Q: The target is isochorismatase from Thiopseudomonas alkaliphila: MLMTAEQSLLLLIDMQDKLVAAVDQPQQLVANCQWLLKLSQLLKVPIAATEQYAKGIGPTVAALQPYLEQVTVVDKTVFSCLASADFSQHYPLAQYQQFVLCGIEAHACILQTALQLLAQNKQVFVVVDSISARQPQDTHYALQRMQQQGAVLVTKEMVGFEWLRDAKHPAFKTFSQEFLR

The starting nanobody, numbered sequentially like the target, is: QVQLQESGGGLVQPGGSLRLSCAASGLDISSHAMGWFRQAPGKEREFVAMIGRTGRSTDYADSVKGRFTISRDNGKNTVYLQMDSLKPEDTAVYYCAAYSLAGRPVTDPEYYDSWGQGTQVTVSS

Predicted structure:
Amino acid sequence: MLMTAEQSLLLLIDMQDKLVAAVDQPQQLVANCQWLLKLSQLLKVPIAATEQYAKGIGPTVAALQPYLEQVTVVDKTVFSCLASADFSQHYPLAQYQQFVLCGIEAHACILQTALQLLAQNKQVFVVVDSISARQPQDTHYALQRMQQQGAVLVTKEMVGFEWLRDAKHPAFKTFSQEFLR
Amino acid sequence: QVQLQESGGGLVQPGGSLRLSCAASGLDISSHAMGWFRQAPGKEREFVAMIGRTGRSTDYADSVKGRFTISRDNGKNTVYLQMDSLKPEDTAVYYCAAYSLAGRPVTDPEYYDSWGQGTQVTVSS
Repeated sequence: MLMTAEQSLLLLIDMQDKLVAAVDQPQQLVANCQWLLKLSQLLKVPIAATEQYAKGIGPTVAALQPYLEQVTVVDKTVFSCLASADFSQHYPLAQYQQFVLCGIEAHACILQTALQLLAQNKQVFVVVDSISARQPQDTHYALQRMQQQGAVLVTKEMVGFEWLRDAKHPAFKTFSQEFLR
Repeated sequence: QVQLQESGGGLVQPGGSLRLSCAASGLDISSHAMGWFRQAPGKEREFVAMIGRTGRSTDYADSVKGRFTISRDNGKNTVYLQMDSLKPEDTAVYYCAAYSLAGRPVTDPEYYDSWGQGTQVTVSS
């Protein structure tokens, strides 16, 4: 099963300053999430975003904010995005078949969201170079569990090439020059 | 429980200025792109302006570019529309709205789910 731009929703989960500061390789994580947001804008793939307890934890990292100006950022206290009524109202599951996940934490909000999406017969793609957790071991076992349940593990470049499909795609030149440096 | 309340409308001469305000309660506007729409008698509601969550991104209908400026103050949970060089064709009820459905055109009122009651702007000869 290949990702298609027409059926995909990129879901950026809980990339808040205070949480990101504590995870493994936070600078690379932010760079890779930014890369995915830029790609989604280039290819007109919808973006959804969430924050956990924003009143207490604070906002999404500044580096990502320019790409979220027209994105409804759903504040939640539950860990799975699907357990949030606000998320379902703004991002109806019926409109998307493929969910492309990035953000934190791999073993918490990412894991619970992925498993509940799979239970709803959705295709779930976890961008492994664009997720993290405080401990690398939590990421490792979260990915193993998600894969065993039918999630597809991908890298950010797999997302780009699968959404484009063809070097003749109108956006491929921009992708090659600005994303594949 | 979501309430968007517009104010600042009124009667103005051509060439004049008005500043509309939209105060929100029950909704944290810092989570949403916000828009202004207007509806003249006998016409469909039309897009006027949009501002992104932090104010970094804006968009305007061609008919108002250069004359209208949208802004926001997230600390006051309020969006503004400064309207300069007003023309009789700007006469309409102006509505503030919260954009809700990411990835859809910000110019389409269908993708806004919280609306104010509107404020009348009348530009008379």

A: All structures and outcomes here come from computational predictions of the binding interface, not from measurements.

Q: Might the variant with arginine in place of the nanobody's Asp113 be expected to bind more poorly?

A: No, it should bind better, and it becomes the baseline. Either side chain at this CDR3 position only grazes the target's Gln89 and His90, but the binder's Ser100 gains a hydrogen bond to His90. The benefit may be indirect, perhaps from removing the negative charge.

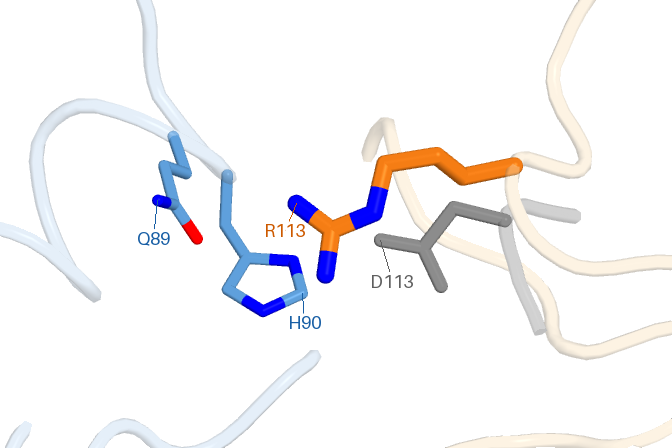
Arginine in place of Asp113 near the target's Gln89 and His90, with the old side chain gray, the new one orange and target residues blue. These views use one predicted model apiece and draw its polar contacts as dashes; the text counts only contacts that most of the models share.

Q: How do threonine in place of Ser57, isoleucine in place of Leu101 and serine in place of Ala102 affect complex formation?

A: It is predicted to be favoured, and all three mutations carry forward. In CDR2, Thr57 rests against the target's Glu69 as serine does, while CDR3's Ile101 stays peripheral. Ser102 keeps alanine's contact with the target's Val71 and adds a hydrogen bond to its Ile47 backbone. That bond plausibly helps, but no mutation can take sole credit.

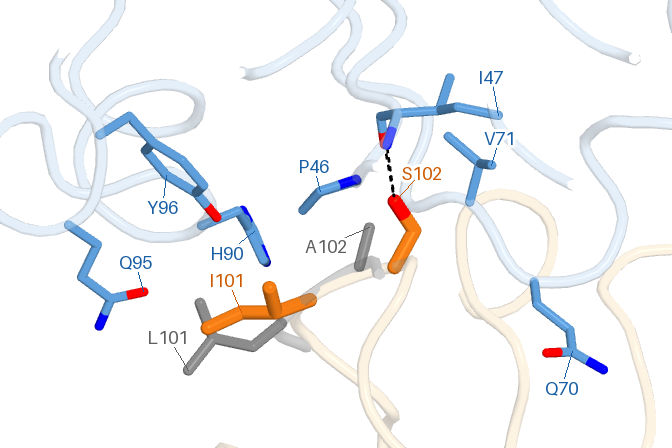
Serine in place of Ala102 and isoleucine in place of Leu101, with the target's Ile47, Val71, His90 and Gln95.

Q: What do glutamine in place of Ser100 and leucine in place of Gly103 mean for target engagement?

A: Probably weaker engagement. Gln100 hydrogen-bonds to the target's His90 backbone but loses Ser100's backbone bond to its Thr72. Where glycine makes little contact, Leu103 presses against the target's Ser40, Gln41 and Ile47. The added bulk may shift CDR3, though either mutation could be responsible.

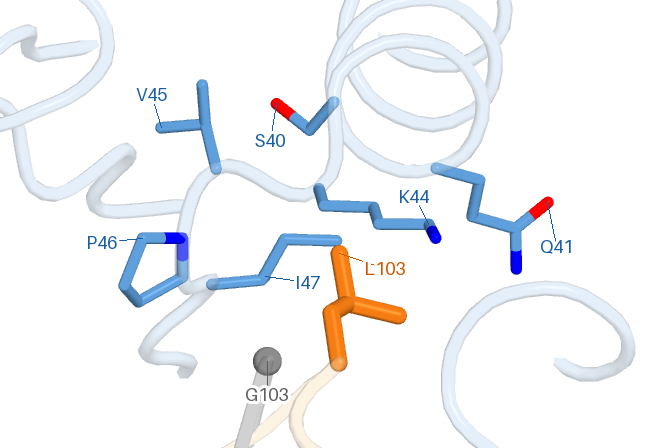
Leucine in place of Gly103, with the target's Ser40, Gln41 and Ile47.

Q: With threonine in place of Ser102, is the binder stronger or weaker than the baseline?

A: Neither; it is predicted to be about on par, so serine stays. Threonine gives up the hydrogen bond to the target's Ile47 for bonds to Tyr91 and the Thr72 backbone, while still touching Val71. A small hydroxyl-bearing side chain seems to have a choice of partners here.

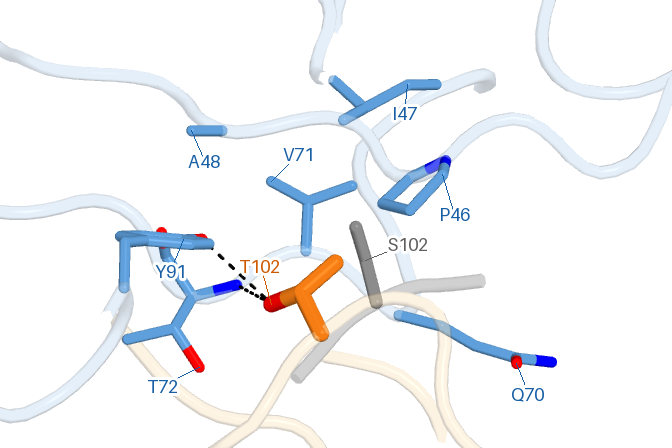
Threonine in place of Ser102, with the target's Ile47, Val71, Thr72 and Tyr91.

Q: Might valine in place of Ser31 be expected to weaken binding?

A: Yes, poorer binding is expected. This CDR1 residue keeps its backbone-to-backbone hydrogen bond with the target's Val73, but valine cannot reproduce serine's additional side-chain bond to that backbone. Its nonpolar contact with Val73 apparently fails to compensate, and the binder's Ser100 also loses its bond to the target's Thr72.

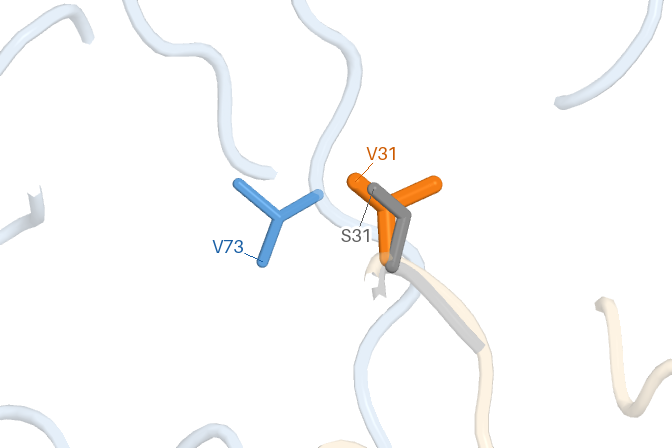
Valine in place of Ser31, beside the target's Val73.

Q: Predict the outcome of lysine in place of Ser102 on complex formation.

A: It is predicted to be strongly disfavoured. Serine sits against the target's Val71 and bonds to its Ile47 backbone, whereas the lysine variant has no reliable modelled placement from which to read contacts. A long, charged side chain may be hard to accommodate there.

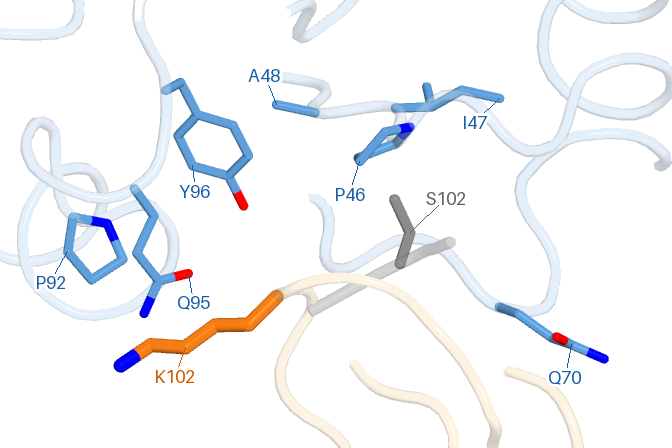
Lysine in place of Ser102, laid onto the earlier design's pose near the target's Pro46, Ile47 and Gln70.

Q: What is the consequence of arginine in place of Ser31 for engagement?

A: Probably stronger engagement, and this becomes the baseline. Arginine preserves serine's hydrogen bonds to the target's Val73, lies against Val73 and Asp75, and forms a salt bridge with Glu51. Its length and positive charge appear well matched to these acidic residues on the target's strands.

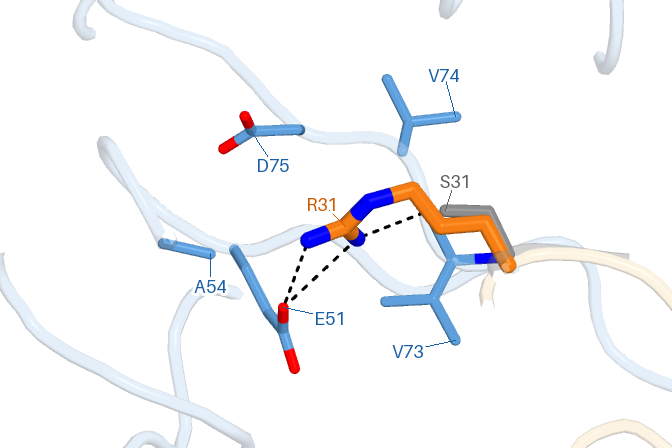
Arginine in place of Ser31, with the target's Glu51, Val73 and Asp75.

Q: Is the variant with proline in place of Arg31 and lysine in place of Arg104 a stronger or weaker binder?

A: Much weaker, by prediction. Pro31 retains only the backbone bond to the target's Val73, losing the Glu51 salt bridge. In CDR3, Lys104 fails to keep arginine's hydrogen bond to the target's Gln95. The binder's Tyr99 and Ser100 also lose their bonds to the target's Thr72, so the disruption spreads beyond either mutation.

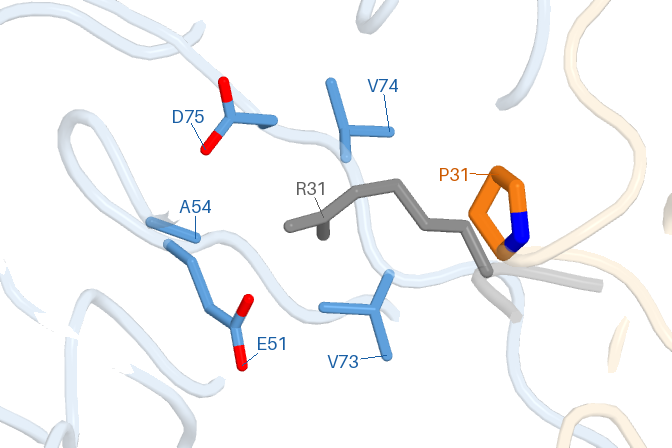
Proline in place of Arg31, with the target's Glu51, Val73 and Asp75.

Q: Might arginine in place of Gly55 be expected to give poorer binding?

A: Yes, it should bind less well. Both residues use their backbone to hydrogen-bond to the target's Glu69. Arginine gains no salt bridge, and the binder's neighbouring Thr54 loses its close fit against Glu69. Glycine may permit a CDR2 shape that other residues strain.

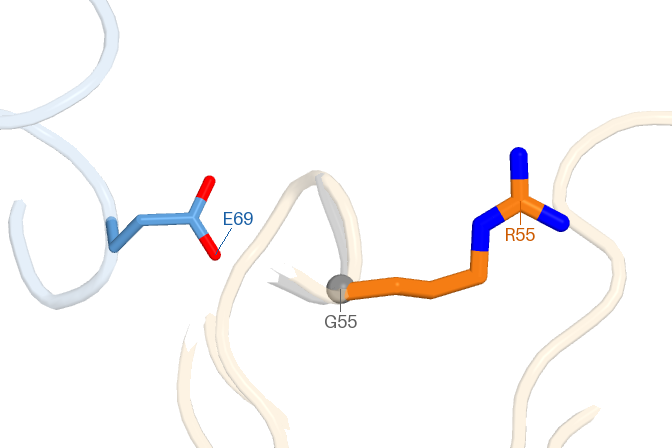
Arginine in place of Gly55, beside the target's Glu69.

Q: How does glycine in place of Arg56 affect complex formation?

A: It is predicted to leave it essentially unaffected, and arginine stays. Glycine loses the side-chain contacts with the target's Pro66 and Glu69 but keeps the backbone hydrogen bond to Glu69. The backbone seems to do the useful work here.

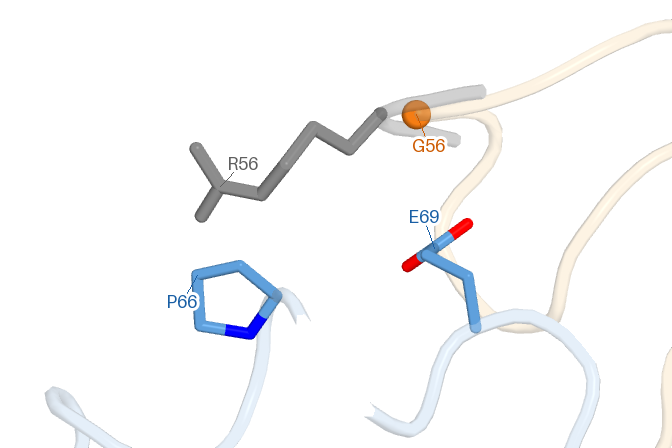
Glycine in place of Arg56, with the target's Pro66 and Glu69.

Q: Predict the consequence of serine in place of Thr57 for engagement.

A: Probably no change, so threonine remains. It nestles against the target's Glu69, while serine only brushes Glu69 and Gln70. Threonine's extra methyl group apparently adds little, which suggests that the earlier three-mutation gain comes mainly from CDR3.

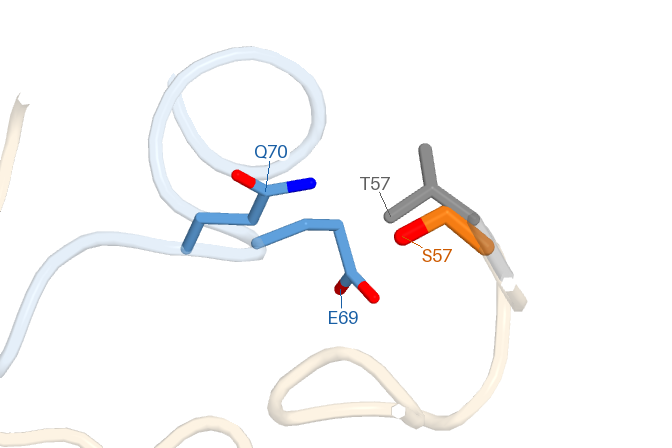
Serine in place of Thr57, with the target's Glu69 and Gln70.

Q: With arginine in place of Thr54 and alanine in place of Arg113, is the binder stronger or weaker than the baseline?

A: Stronger, as modelled, and both mutations carry forward. Arg54 keeps the backbone bond to the target's Glu69 and trades threonine's side-chain bond there for contact with Gln65 on a target helix. The binder's Thr57 picks up a hydrogen bond to Glu69. Ala113 loses arginine's bond to the target's Gln89 backbone, which therefore looks dispensable. The two contributions cannot be separated.

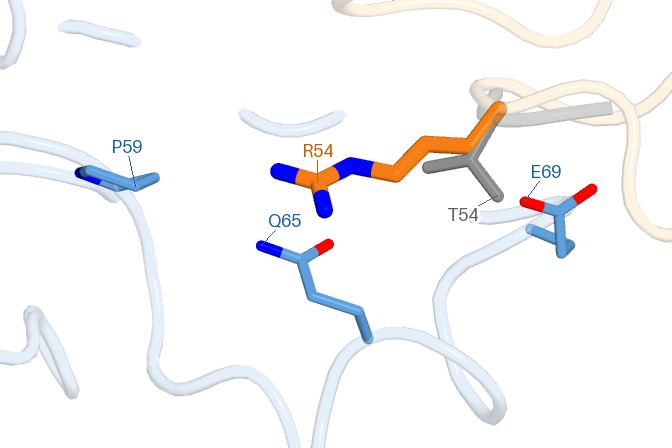
Arginine in place of Thr54, with the target's Gln65 and Glu69.

Q: Might the variant with glutamine in place of Arg31 and alanine in place of Gly103 bind more poorly?

A: Yes, poorer binding is expected. Neutral Gln31 keeps the backbone bond to the target's Val73 but loses the Glu51 salt bridge and the Asp75 contact. Ala103 adds contact with the target's Lys44 and Pro46, while the binder's Ser100 loses its bonds to Thr72 and His90 on the target. Either the missing charge or a displaced CDR3 could explain the decline.

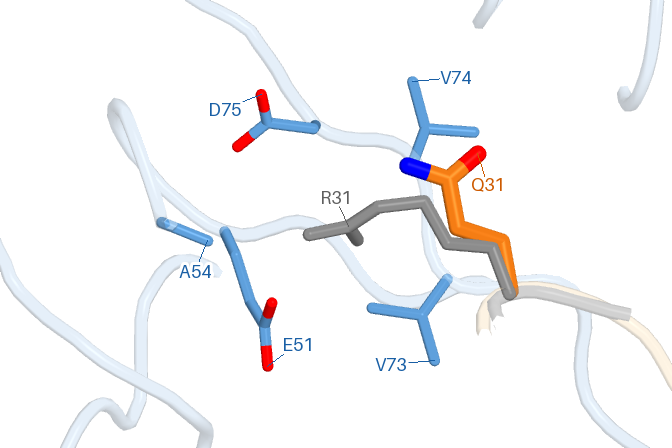
Glutamine in place of Arg31, with the target's Glu51, Val73 and Asp75.

Q: Predict the outcome of tryptophan in place of Ser102 on complex formation.

A: It is predicted to be disfavoured. In this baseline, serine hydrogen-bonds to the target's Tyr91 and Thr72 backbone. Tryptophan gives up those bonds and spreads across target residues including Gln41, Pro46, Ile47 and Val71, while the binder's Arg104 loses its bond to the target's Gln95. As with lysine, a large side chain seems unsuitable, despite the broader contact.

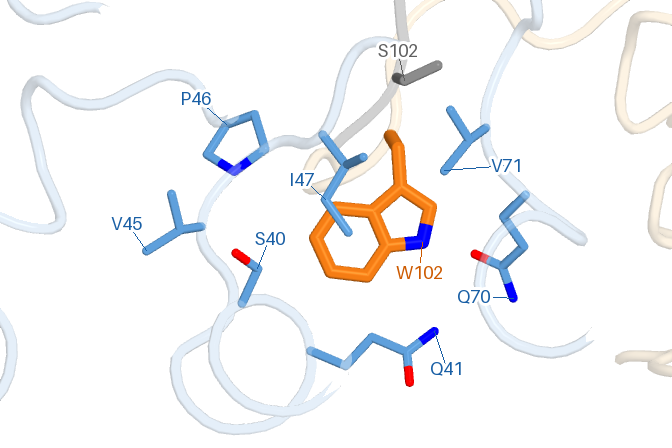
Tryptophan in place of Ser102, with the target's Gln41, Pro46, Ile47 and Val71.

Q: What do arginine in place of Thr57 and serine in place of Ile101 mean for engagement?

A: Probably no change, and neither is kept. Arg57 loses threonine's side-chain hydrogen bond to the target's Glu69 but retains the backbone bond and close contact. Ser101, like isoleucine, only skims the target. Both positions look tolerant, although opposing effects could cancel.

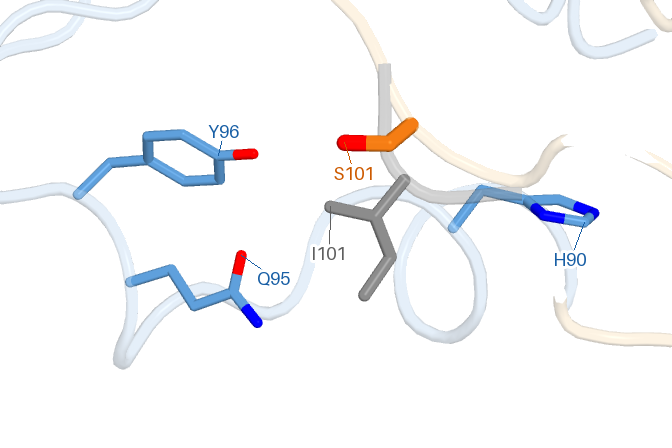
Serine in place of Ile101, with the target's His90, Gln95 and Tyr96.

Q: Is the variant with aspartate in place of Gly55 and asparagine in place of Ser100 stronger or weaker than the baseline?

A: It is predicted to be far weaker. Asp55 loses glycine's backbone bond to the target's Glu69, possibly because like charges repel. Asn100 still bonds to the target's His90 but no longer to Thr72, and the binder's Ser102 loses its bonds to the target's Thr72 and Tyr91. Both CDR2 and CDR3 are disturbed, so the blame cannot be apportioned.

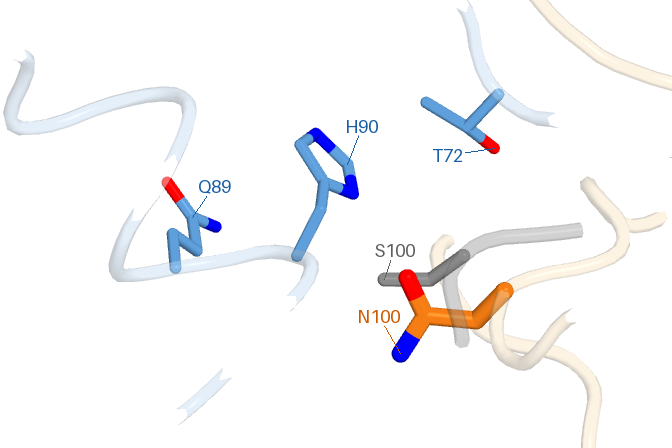
Asparagine in place of Ser100, with the target's Thr72, Gln89 and His90.

Q: Might serine in place of Arg31 and threonine in place of Arg54 be expected to weaken binding?

A: Yes, much poorer binding is expected. Ser31 keeps only the backbone bond to the target's Val73, without the Glu51 salt bridge. Thr54 regains its side-chain bond to the target's Glu69 but loses the Gln65 contact, and the binder's Thr57 loses a bond to Glu69. These reversions support the value of the arginines as a pair.

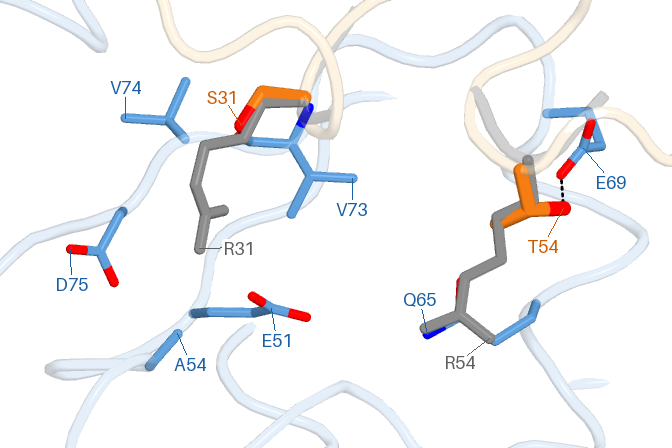
Serine in place of Arg31 and threonine in place of Arg54, with the target's Glu51, Gln65, Glu69 and Val73.

Q: How do leucine in place of Arg54 and aspartate in place of Gly55 affect complex formation?

A: It is predicted to be disfavoured. Leu54 touches the target's Gln65 as arginine does, and both positions keep their backbone bonds to its Glu69, though the binder's Thr57 loses a bond there. The contacts explain little. Removing a positive charge and adding a negative one beside Glu69 may be the cost, as may losing glycine's flexibility.

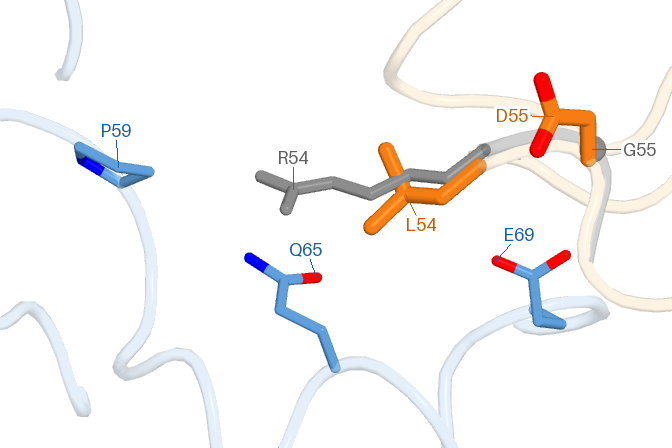
Leucine in place of Arg54 and aspartate in place of Gly55, with the target's Gln65 and Glu69.

Q: Which design is best overall?

A: The baseline carrying Arg31, Arg54, Thr57, Ile101, Ser102 and Ala113. It has a confidently modelled interface and is predicted to bind far better than the starting nanobody: QVQLQESGGGLVQPGGSLRLSCAASGLDISRHAMGWFRQAPGKEREFVAMIGRRGRTTDYADSVKGRFTISRDNGKNTVYLQMDSLKPEDTAVYYCAAYSISGRPVTDPEYYASWGQGTQVTVSS

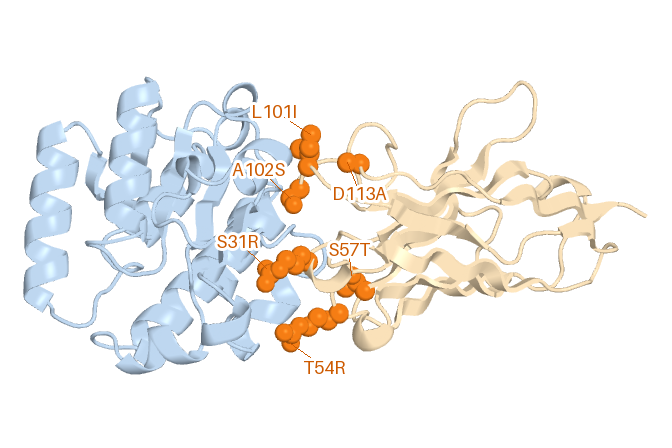
The final complex, with the target pale blue, the binder pale orange and side chains that differ from the start as orange spheres.

Q: What does this target want from a binder?

A: The predictions favour a binder that follows the target's Glu69 to Val73 loop, largely through backbone hydrogen bonds. In CDR1, they favour arginine at 31, which holds the target's Val73 and reaches its Glu51 and Asp75. In CDR2, binder residues 53 to 57 surround the target's Glu69, with glycine preferred at 55 and arginine at 54 a likely asset.

In CDR3, the favoured arrangement has Tyr99 and Ser100 bonding to the target's Thr72, Ser100 also reaching His90, and a small serine or threonine at 102. Binder positions 56, 57 and 101 appear more forgiving, and 113 seems to need no direct contact.

The predictions argue against valine at 31, large residues at 102 and arginine at 55. With less certainty, because these mutations come paired with others, they also discourage aspartate at 55, replacing Ser100 or Arg104, and adding bulk at Gly103.